Student: The starting design is an antibody Fv against the bacterial thiamine biosynthesis protein ThiS.

The target sequence is: MGRLIVANRRGHQVVEWPDTDTDTEEALEQIAIAERIIEEARAHGALISKKVDGQHVLDRAPFDPEAEEYQIVAPIAGG

The starting design is: VH: QVQLVQSGAEVKKPGSSVKVSCKASGYAFTDYIMHWVRQAPGQGLEWMGEIAPKDDILDYNQRFKGRVTITADESTSTAYMELSSLRSEDTAVYYCARGQYSYSSYLDIWGQGTLVTVSS VL: DIVMTQTPLSLSVTPGQPASISCRSSQSLINSYGNLSLHWYLQKPGQSPQLLIYEASNRASGVPDRFSGSGSGTDFTLKISRVEAEDVGVYYCMQNARTHFTFGQGTKLEIK

Predicted structure:
Amino acid sequence: MGRLIVANRRGHQVVEWPDTDTDTEEALEQIAIAERIIEEARAHGALISKKVDGQHVLDRAPFDPEAEEYQIVAPIAGG
Amino acid sequence: QVQLVQSGAEVKKPGSSVKVSCKASGYAFTDYIMHWVRQAPGQGLEWMGEIAPKDDILDYNQRFKGRVTITADESTSTAYMELSSLRSEDTAVYYCARGQYSYSSYLDIWGQGTLVTVSS
Amino acid sequence: DIVMTQTPLSLSVTPGQPASISCRSSQSLINSYGNLSLHWYLQKPGQSPQLLIYEASNRASGVPDRFSGSGSGTDFTLKISRVEAEDVGVYYCMQNARTHFTFGQGTKLEIK
């Protein structure tokens, strides 16, 4: 089970997807939603972090559905 | 006005560590990412890693993972790079460089460089 | 890692003549939204590198309009329409697309 943490005005939102060995239509749709959210955030200049060995690191690689967790790092205001 | 001023040159023995400082001025330190790049004598440029100081989130070039530690101190607007277990091939000029706080973090301002010489 | 290959490695140019430097990446540098993660730097003798061109074609602040960048995908070019004495140094391309940042090996430009 992978997860994407998206912070906004309404609090934290979590988008989850199942392990990649799940091939249901619903599972594939959740993976596609997470990928789209991440790629759209990158296109607007947001930084993305990925959890590696229990810690978040900055990430520029293509979306990996095997990843445990992603987070959108909000851009700093004024820039 | 925007400046990155690095600590002075160092001579080190193999197996020791070095910590280079990079003091930023003329801009809001936490609005940018700080990068470290090195250049061996007569050679090209090699990226070592980055830190986003506001969130204390970083990444390292995998070649240096385990030997490099990058940190930042917001109160002094200073970034640090520490390289441990030094070898003679670590002799290089070490640069800090400022990048945009975004996916496209191109390096727009560079420090003057710090020569680290590793010799037995 | 993405390998960046520059050609030529050395260039000797008569003042007033044009110069062209090529940079080829081992993988495409276009993200899914069309952004180009390829940048050019100049390191003048005895100095730190300085940004010339960001995102393939945008001149950095203070860079003369005789410098231009172009290209997409894996093939990128830096052009100097008329070389001047202050243009001497080593030119580097850099990518920051999908993996660790990597630089080309550099192109040394000299005045003939």

HC and LC mark the binder's heavy and light chains, each numbered sequentially. How does it sit?

Tutor: Target Arg60 forms a salt bridge with HC Glu50 and lies against HC Tyr103 and LC Phe101. The second HC loop runs along the strand carrying target Leu58, while HC Tyr101 covers target Leu47 and Ile76. LC Tyr33 rests on a target helix. All structures and outcomes here are computed predictions, untested by experiment.

Student: HC Glu50 touches target Leu58 as well as pairing with Arg60. Is the glutamate 50 to aspartate variant predicted to be the better binder?

Tutor: No, it is predicted far worse, and has no reliable pose. Aspartate keeps the charge but is one carbon shorter, so it probably reaches the arginine poorly.

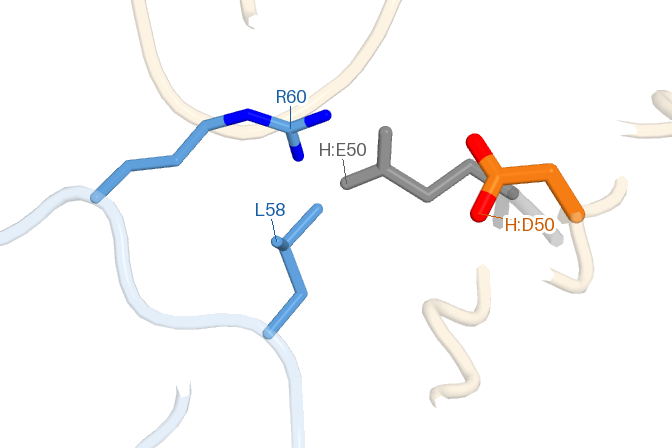
HC glutamate 50 to aspartate, with the old side chain gray, the new one orange, and target Leu58 and Arg60 blue. In every panel, a dashed line is a polar contact in that particular model; the text counts only contacts that most of the models share.

Student: HC Asp31 grazes target Ile76 and Ala77. What is the expected affinity change for aspartate 31 to isoleucine?

Tutor: A decrease. The variant cannot be placed with confidence, but this rim position may prefer a polar residue to a branched hydrophobic one.

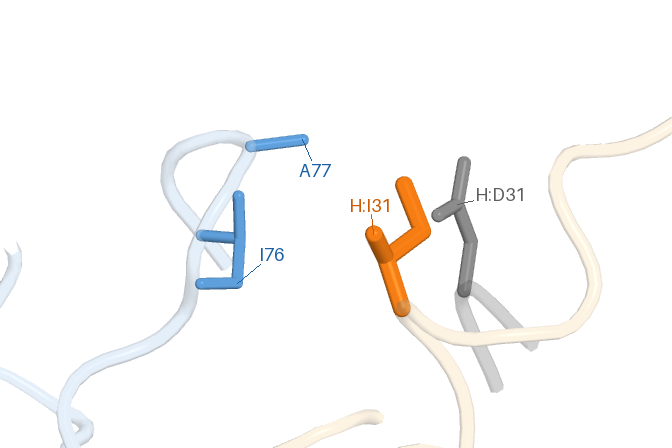
HC aspartate 31 to isoleucine, beside target Ile76 and Ala77.

Student: HC Leu58 shares a backbone hydrogen bond with target Leu58. Is HC leucine 58 to lysine a predicted improvement or a regression?

Tutor: An improvement, and it becomes the best design so far. The backbone bond persists, so the contacts don't explain the gain. Lysine may simply suit an exposed position better.

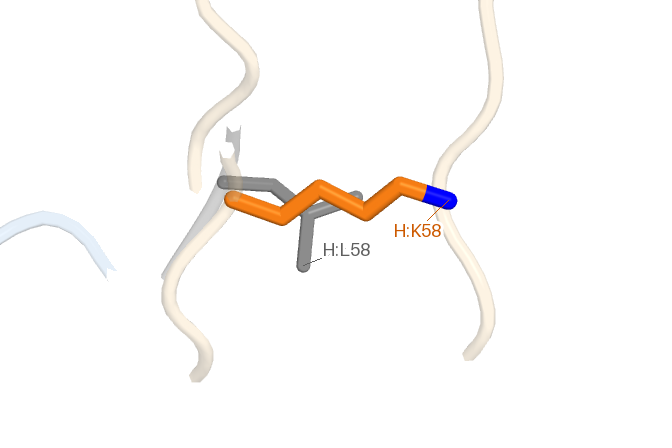
HC leucine 58 to lysine, with no target residue near enough to draw.

Student: With that lysine in place, is HC glutamate 50 to aspartate, again shortening the partner of target Arg60, predicted to bind better?

Tutor: No, far worse again, with no dependable pose. The repeat supports the idea that this acid needs its full length.

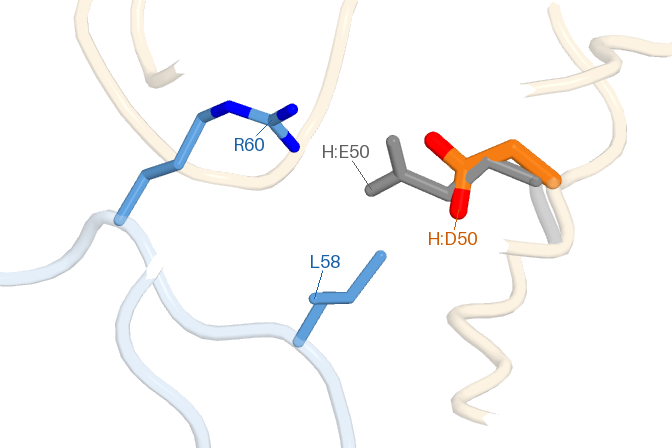
HC glutamate 50 to aspartate, laid onto the earlier design's pose beside target Leu58 and Arg60.

Student: HC Tyr101, in the third loop, lies against target Leu47 and Ile76. How is affinity expected to change with tyrosine 101 to tryptophan?

Tutor: It is expected to fall. The binding geometry becomes uncertain, perhaps because the larger double ring fits this hydrophobic patch badly.

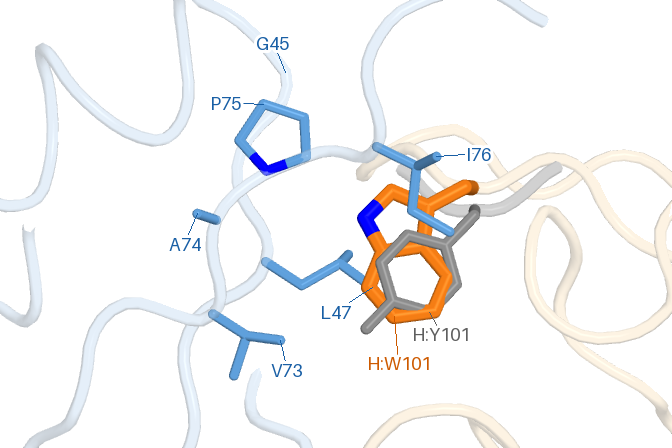
HC tyrosine 101 to tryptophan, among target Gly45, Leu47, Val73, Ala74, Pro75 and Ile76.

Student: HC Ile57 contacts Ser49, Val57 and Leu58 on the target's strands. Does isoleucine 57 to valine improve modelled binding or set it back?

Tutor: It sets it back. Valine keeps target Val57 and Leu58 but loses Ser49, although HC Asp55 now meets target Val73. The smaller side chain probably fills the space less well.

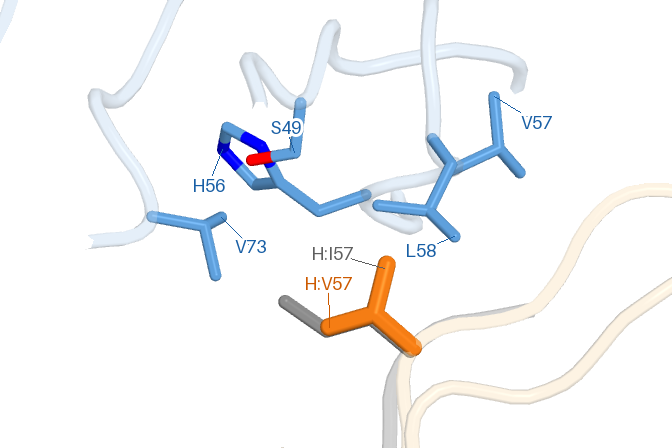
HC isoleucine 57 to valine, facing target Ser49, His56, Val57, Leu58 and Val73.

Student: HC Ser105 only brushes target Arg60. Is serine 105 to glutamate predicted to make a better binder?

Tutor: No, a far worse one, without a trustworthy pose. Despite its complementary charge, glutamate may crowd the third loop, or repel HC Glu50, which already pairs with that arginine.

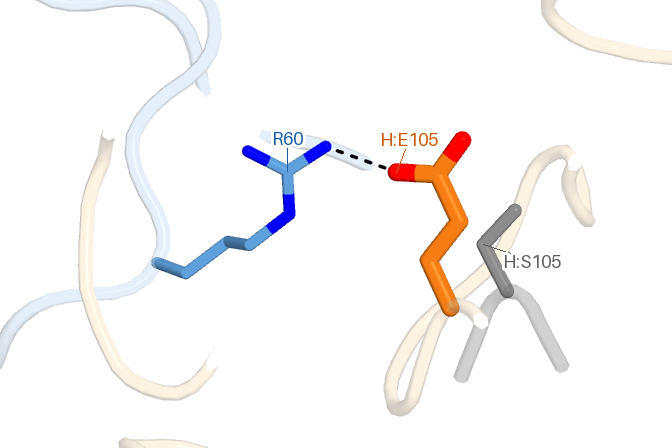
HC serine 105 to glutamate, near target Arg60.

Student: LC Ser37, in that chain's first loop, has no consistent target contact. What affinity change is expected from serine 37 to tyrosine?

Tutor: An increase, so it joins HC Lys58 in the best design so far. The tyrosine only skims target Arg42 and Ala43, but contacts appear elsewhere. HC Tyr101 and Ser102 hydrogen-bond to the backbones of target Ile76 and Gly45, respectively, and LC Tyr33 regains contact with target Glu40. The ring may work indirectly by bracing the neighbouring loops.

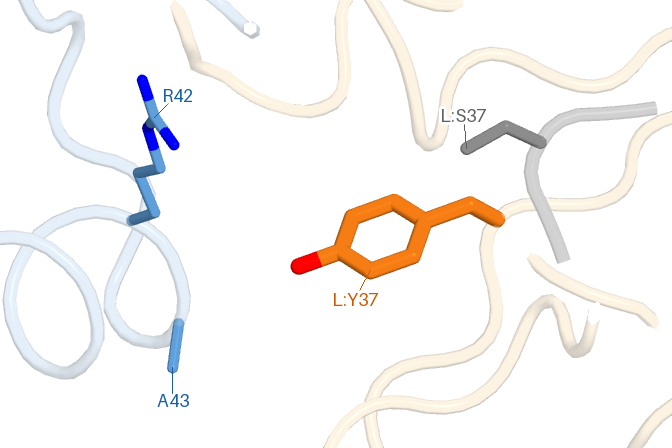
LC serine 37 to tyrosine, beside target Arg42 and Ala43.

Student: LC Thr99 lightly touches target Arg60 and Ala61. Is threonine 99 to serine an improvement or a regression in predicted binding?

Tutor: Neither, so threonine stays. Serine makes a backbone-to-backbone hydrogen bond with target Arg60, which apparently adds little.

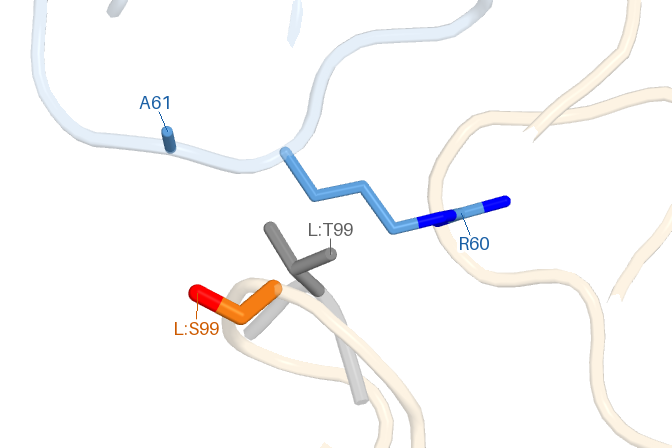
LC threonine 99 to serine, next to target Arg60 and Ala61.

Student: HC Ile57 now lies against target His56, Val57 and Leu58. Is the isoleucine 57 to leucine variant predicted to bind better?

Tutor: Yes, and it becomes the best design so far. Leucine keeps target His56 and Leu58 and trades Val57 for Ser49, while LC Thr99 gains a backbone bond with target Arg60. The two side chains are the same size, so leucine's branching probably suits the strand surface better.

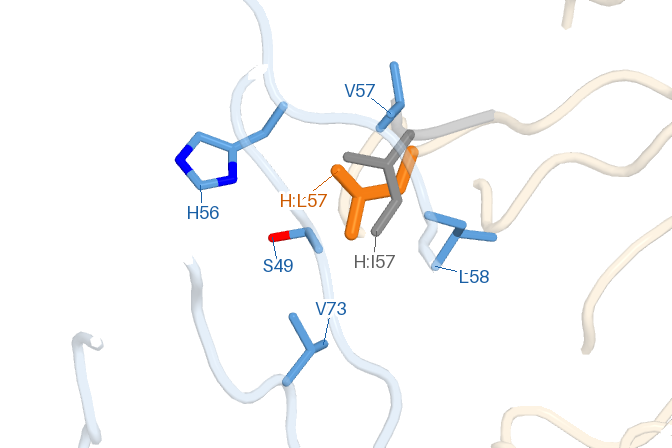
HC isoleucine 57 to leucine, facing target Ser49, His56, Val57, Leu58 and Val73.

Student: LC Arg98 forms a salt bridge with target Glu39 but also sits near target Arg42. What is the expected affinity change for arginine 98 to glycine?

Tutor: None to speak of, and arginine stays. Glycine just grazes target Arg60, and the LC Thr99 backbone bond disappears. Losing an attraction and a repulsion together may roughly cancel out.

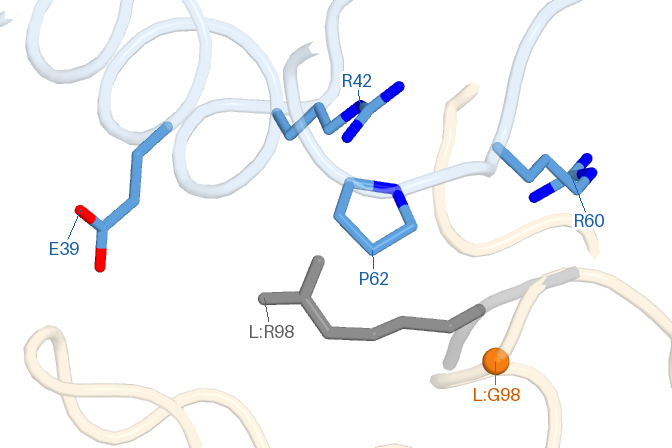
LC arginine 98 to glycine, with target Glu39, Arg42, Arg60 and Pro62.

Student: HC Ser102 hydrogen-bonds to the backbone of target Gly45. Does serine 102 to methionine help or hurt predicted binding?

Tutor: It performs on par and is not kept. Methionine rests against target Gly45 and Pro75, which may offset the lost hydrogen bond.

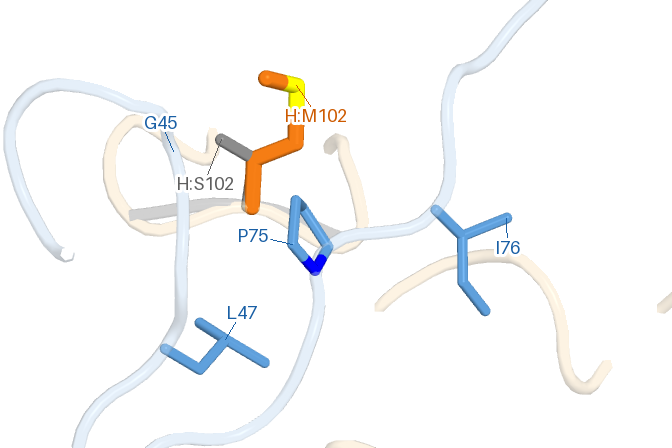
HC serine 102 to methionine, among target Gly45, Leu47, Pro75 and Ile76.

Student: HC Asp31 now sits against target Ile76. Is aspartate 31 to asparagine predicted to be better?

Tutor: No, comparable, so aspartate remains. Asparagine has a similar shape and keeps the contact, suggesting that the charge is dispensable.

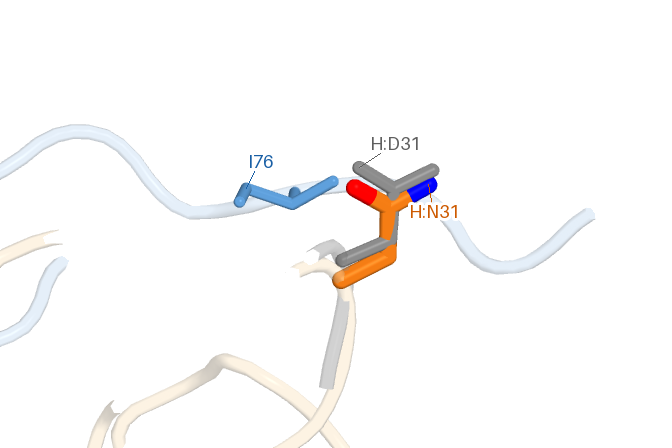
HC aspartate 31 to asparagine, beside target Ile76.

Student: LC Tyr33 leans on Glu40 and Ala43 of the target helix. What is tyrosine 33 to glycine expected to do to affinity?

Tutor: Very little, and tyrosine is retained. Glycine hardly reaches target Ala43, but LC Asn31 now contacts that residue, possibly compensating for the missing ring.

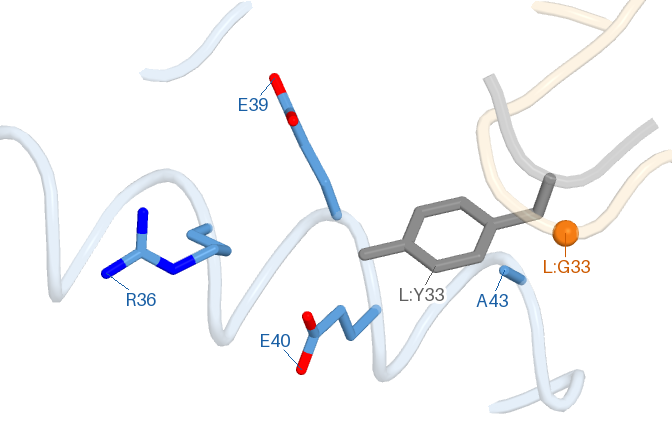
LC tyrosine 33 to glycine, with target Arg36, Glu39, Glu40 and Ala43.

Student: Returning to HC Ser102 and its bond to target Gly45, is serine 102 to aspartate a predicted improvement or a regression?

Tutor: Neither, so serine stays. Aspartate touches target Gly45 without the hydrogen bond. Taken with methionine, this suggests a tolerant position.

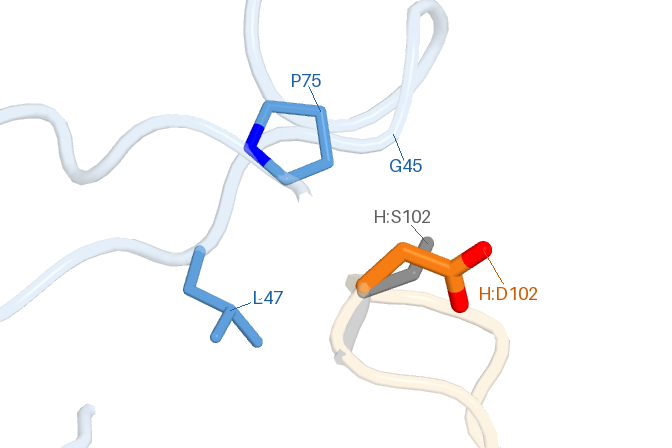
HC serine 102 to aspartate, near target Gly45, Leu47 and Pro75.

Student: HC Ser105 still just brushes target Arg60. Is serine 105 to glutamate predicted to bind better when made on the best design so far?

Tutor: No, far worse here too. Glutamate does form a salt bridge with target Arg60, but HC Asp31 loses its contact with target Ile76, and HC Tyr101 and Ser102 lose their hydrogen bonds. Making room for it probably displaces the third loop, costing more than the bridge returns.

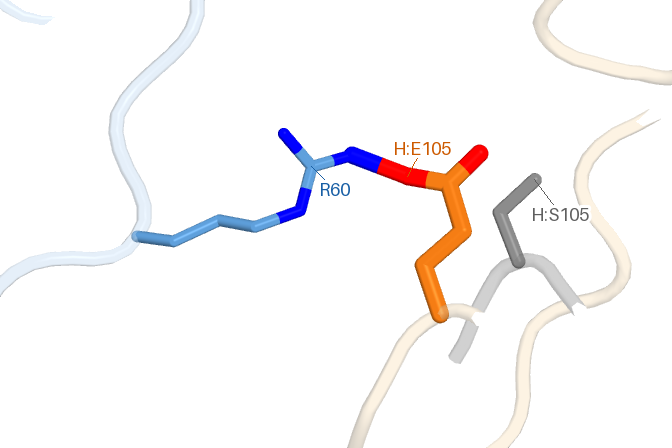
HC serine 105 to glutamate, shown with target Arg60.

Student: HC Tyr32 touches Gly78 in the target's tail and hydrogen-bonds to the backbone of Gly79. What affinity change is expected for tyrosine 32 to histidine?

Tutor: Essentially none, and tyrosine stays. Histidine makes no lasting target contact, so holding the tip of this probably flexible tail seems to matter little.

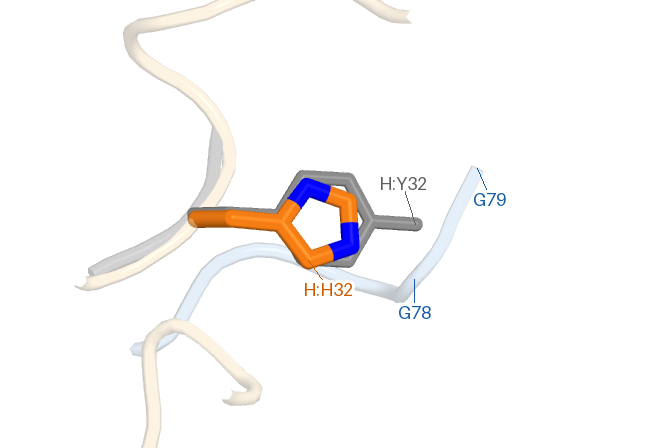
HC tyrosine 32 to histidine, beside target Gly78 and Gly79.

Student: HC Leu57 covers target Ser49, His56 and Leu58. In modelled binding, is leucine 57 to histidine an improvement or a regression?

Tutor: A regression. Histidine keeps target His56 and Leu58 but loses Ser49, even as HC Tyr101 picks up target Val73 and Pro75. A flat, polar ring probably matches this surface less well than leucine does.

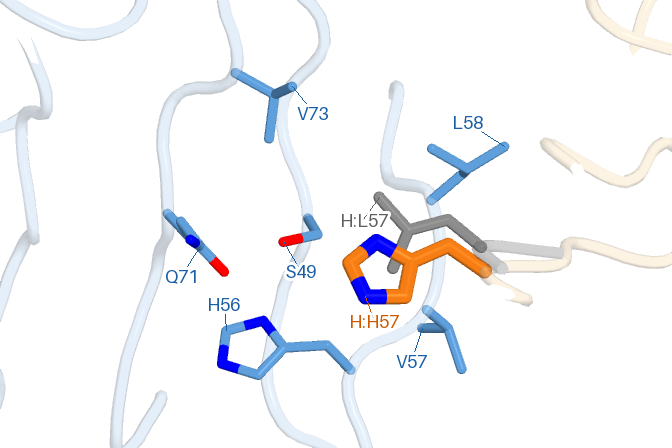
HC leucine 57 to histidine, facing target Ser49, His56, Val57, Leu58, Gln71 and Val73.

Student: Which design comes out best overall?

Tutor: The one with three substitutions: HC leucine 58 to lysine, LC serine 37 to tyrosine and HC isoleucine 57 to leucine. It is predicted to bind far better than the start, with moderate confidence in the modelled interface.

Its sequence is: VH: QVQLVQSGAEVKKPGSSVKVSCKASGYAFTDYIMHWVRQAPGQGLEWMGEIAPKDDLKDYNQRFKGRVTITADESTSTAYMELSSLRSEDTAVYYCARGQYSYSSYLDIWGQGTLVTVSS VL: DIVMTQTPLSLSVTPGQPASISCRSSQSLINSYGNLYLHWYLQKPGQSPQLLIYEASNRASGVPDRFSGSGSGTDFTLKISRVEAEDVGVYYCMQNARTHFTFGQGTKLEIK

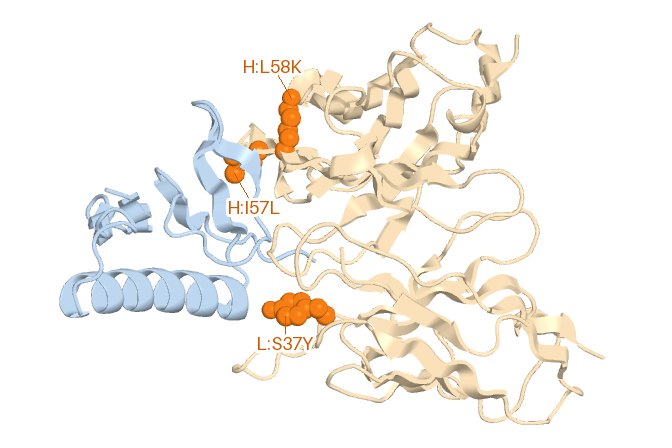
The whole final complex, with the target pale blue, the binder pale orange and the side chains that differ from the start as orange spheres.

Student: So what does this target want from a binder?

Tutor: The predictions favor a close fit at three sites. Target Arg60 calls for the reach of glutamate at HC 50, with HC Tyr103 and LC Phe101 alongside, though no variant tests those two. The strands around target Leu58 suit an aliphatic side chain at HC 57, with leucine the best of those tried, and a backbone bond from HC 58, where lysine beats leucine. Target Leu47 and Ile76 prefer tyrosine to tryptophan at HC 101. Tyrosine at LC 37 also helps, perhaps by supporting the loops.

HC 32 and 102 and LC 33, 98 and 99 tolerate the substitutions tried, and HC 31 accepts asparagine. The predictions argue against isoleucine at HC 31, valine or histidine at HC 57, and above all aspartate at HC 50 or glutamate at HC 105, where the small serine is favored even over an extra salt bridge.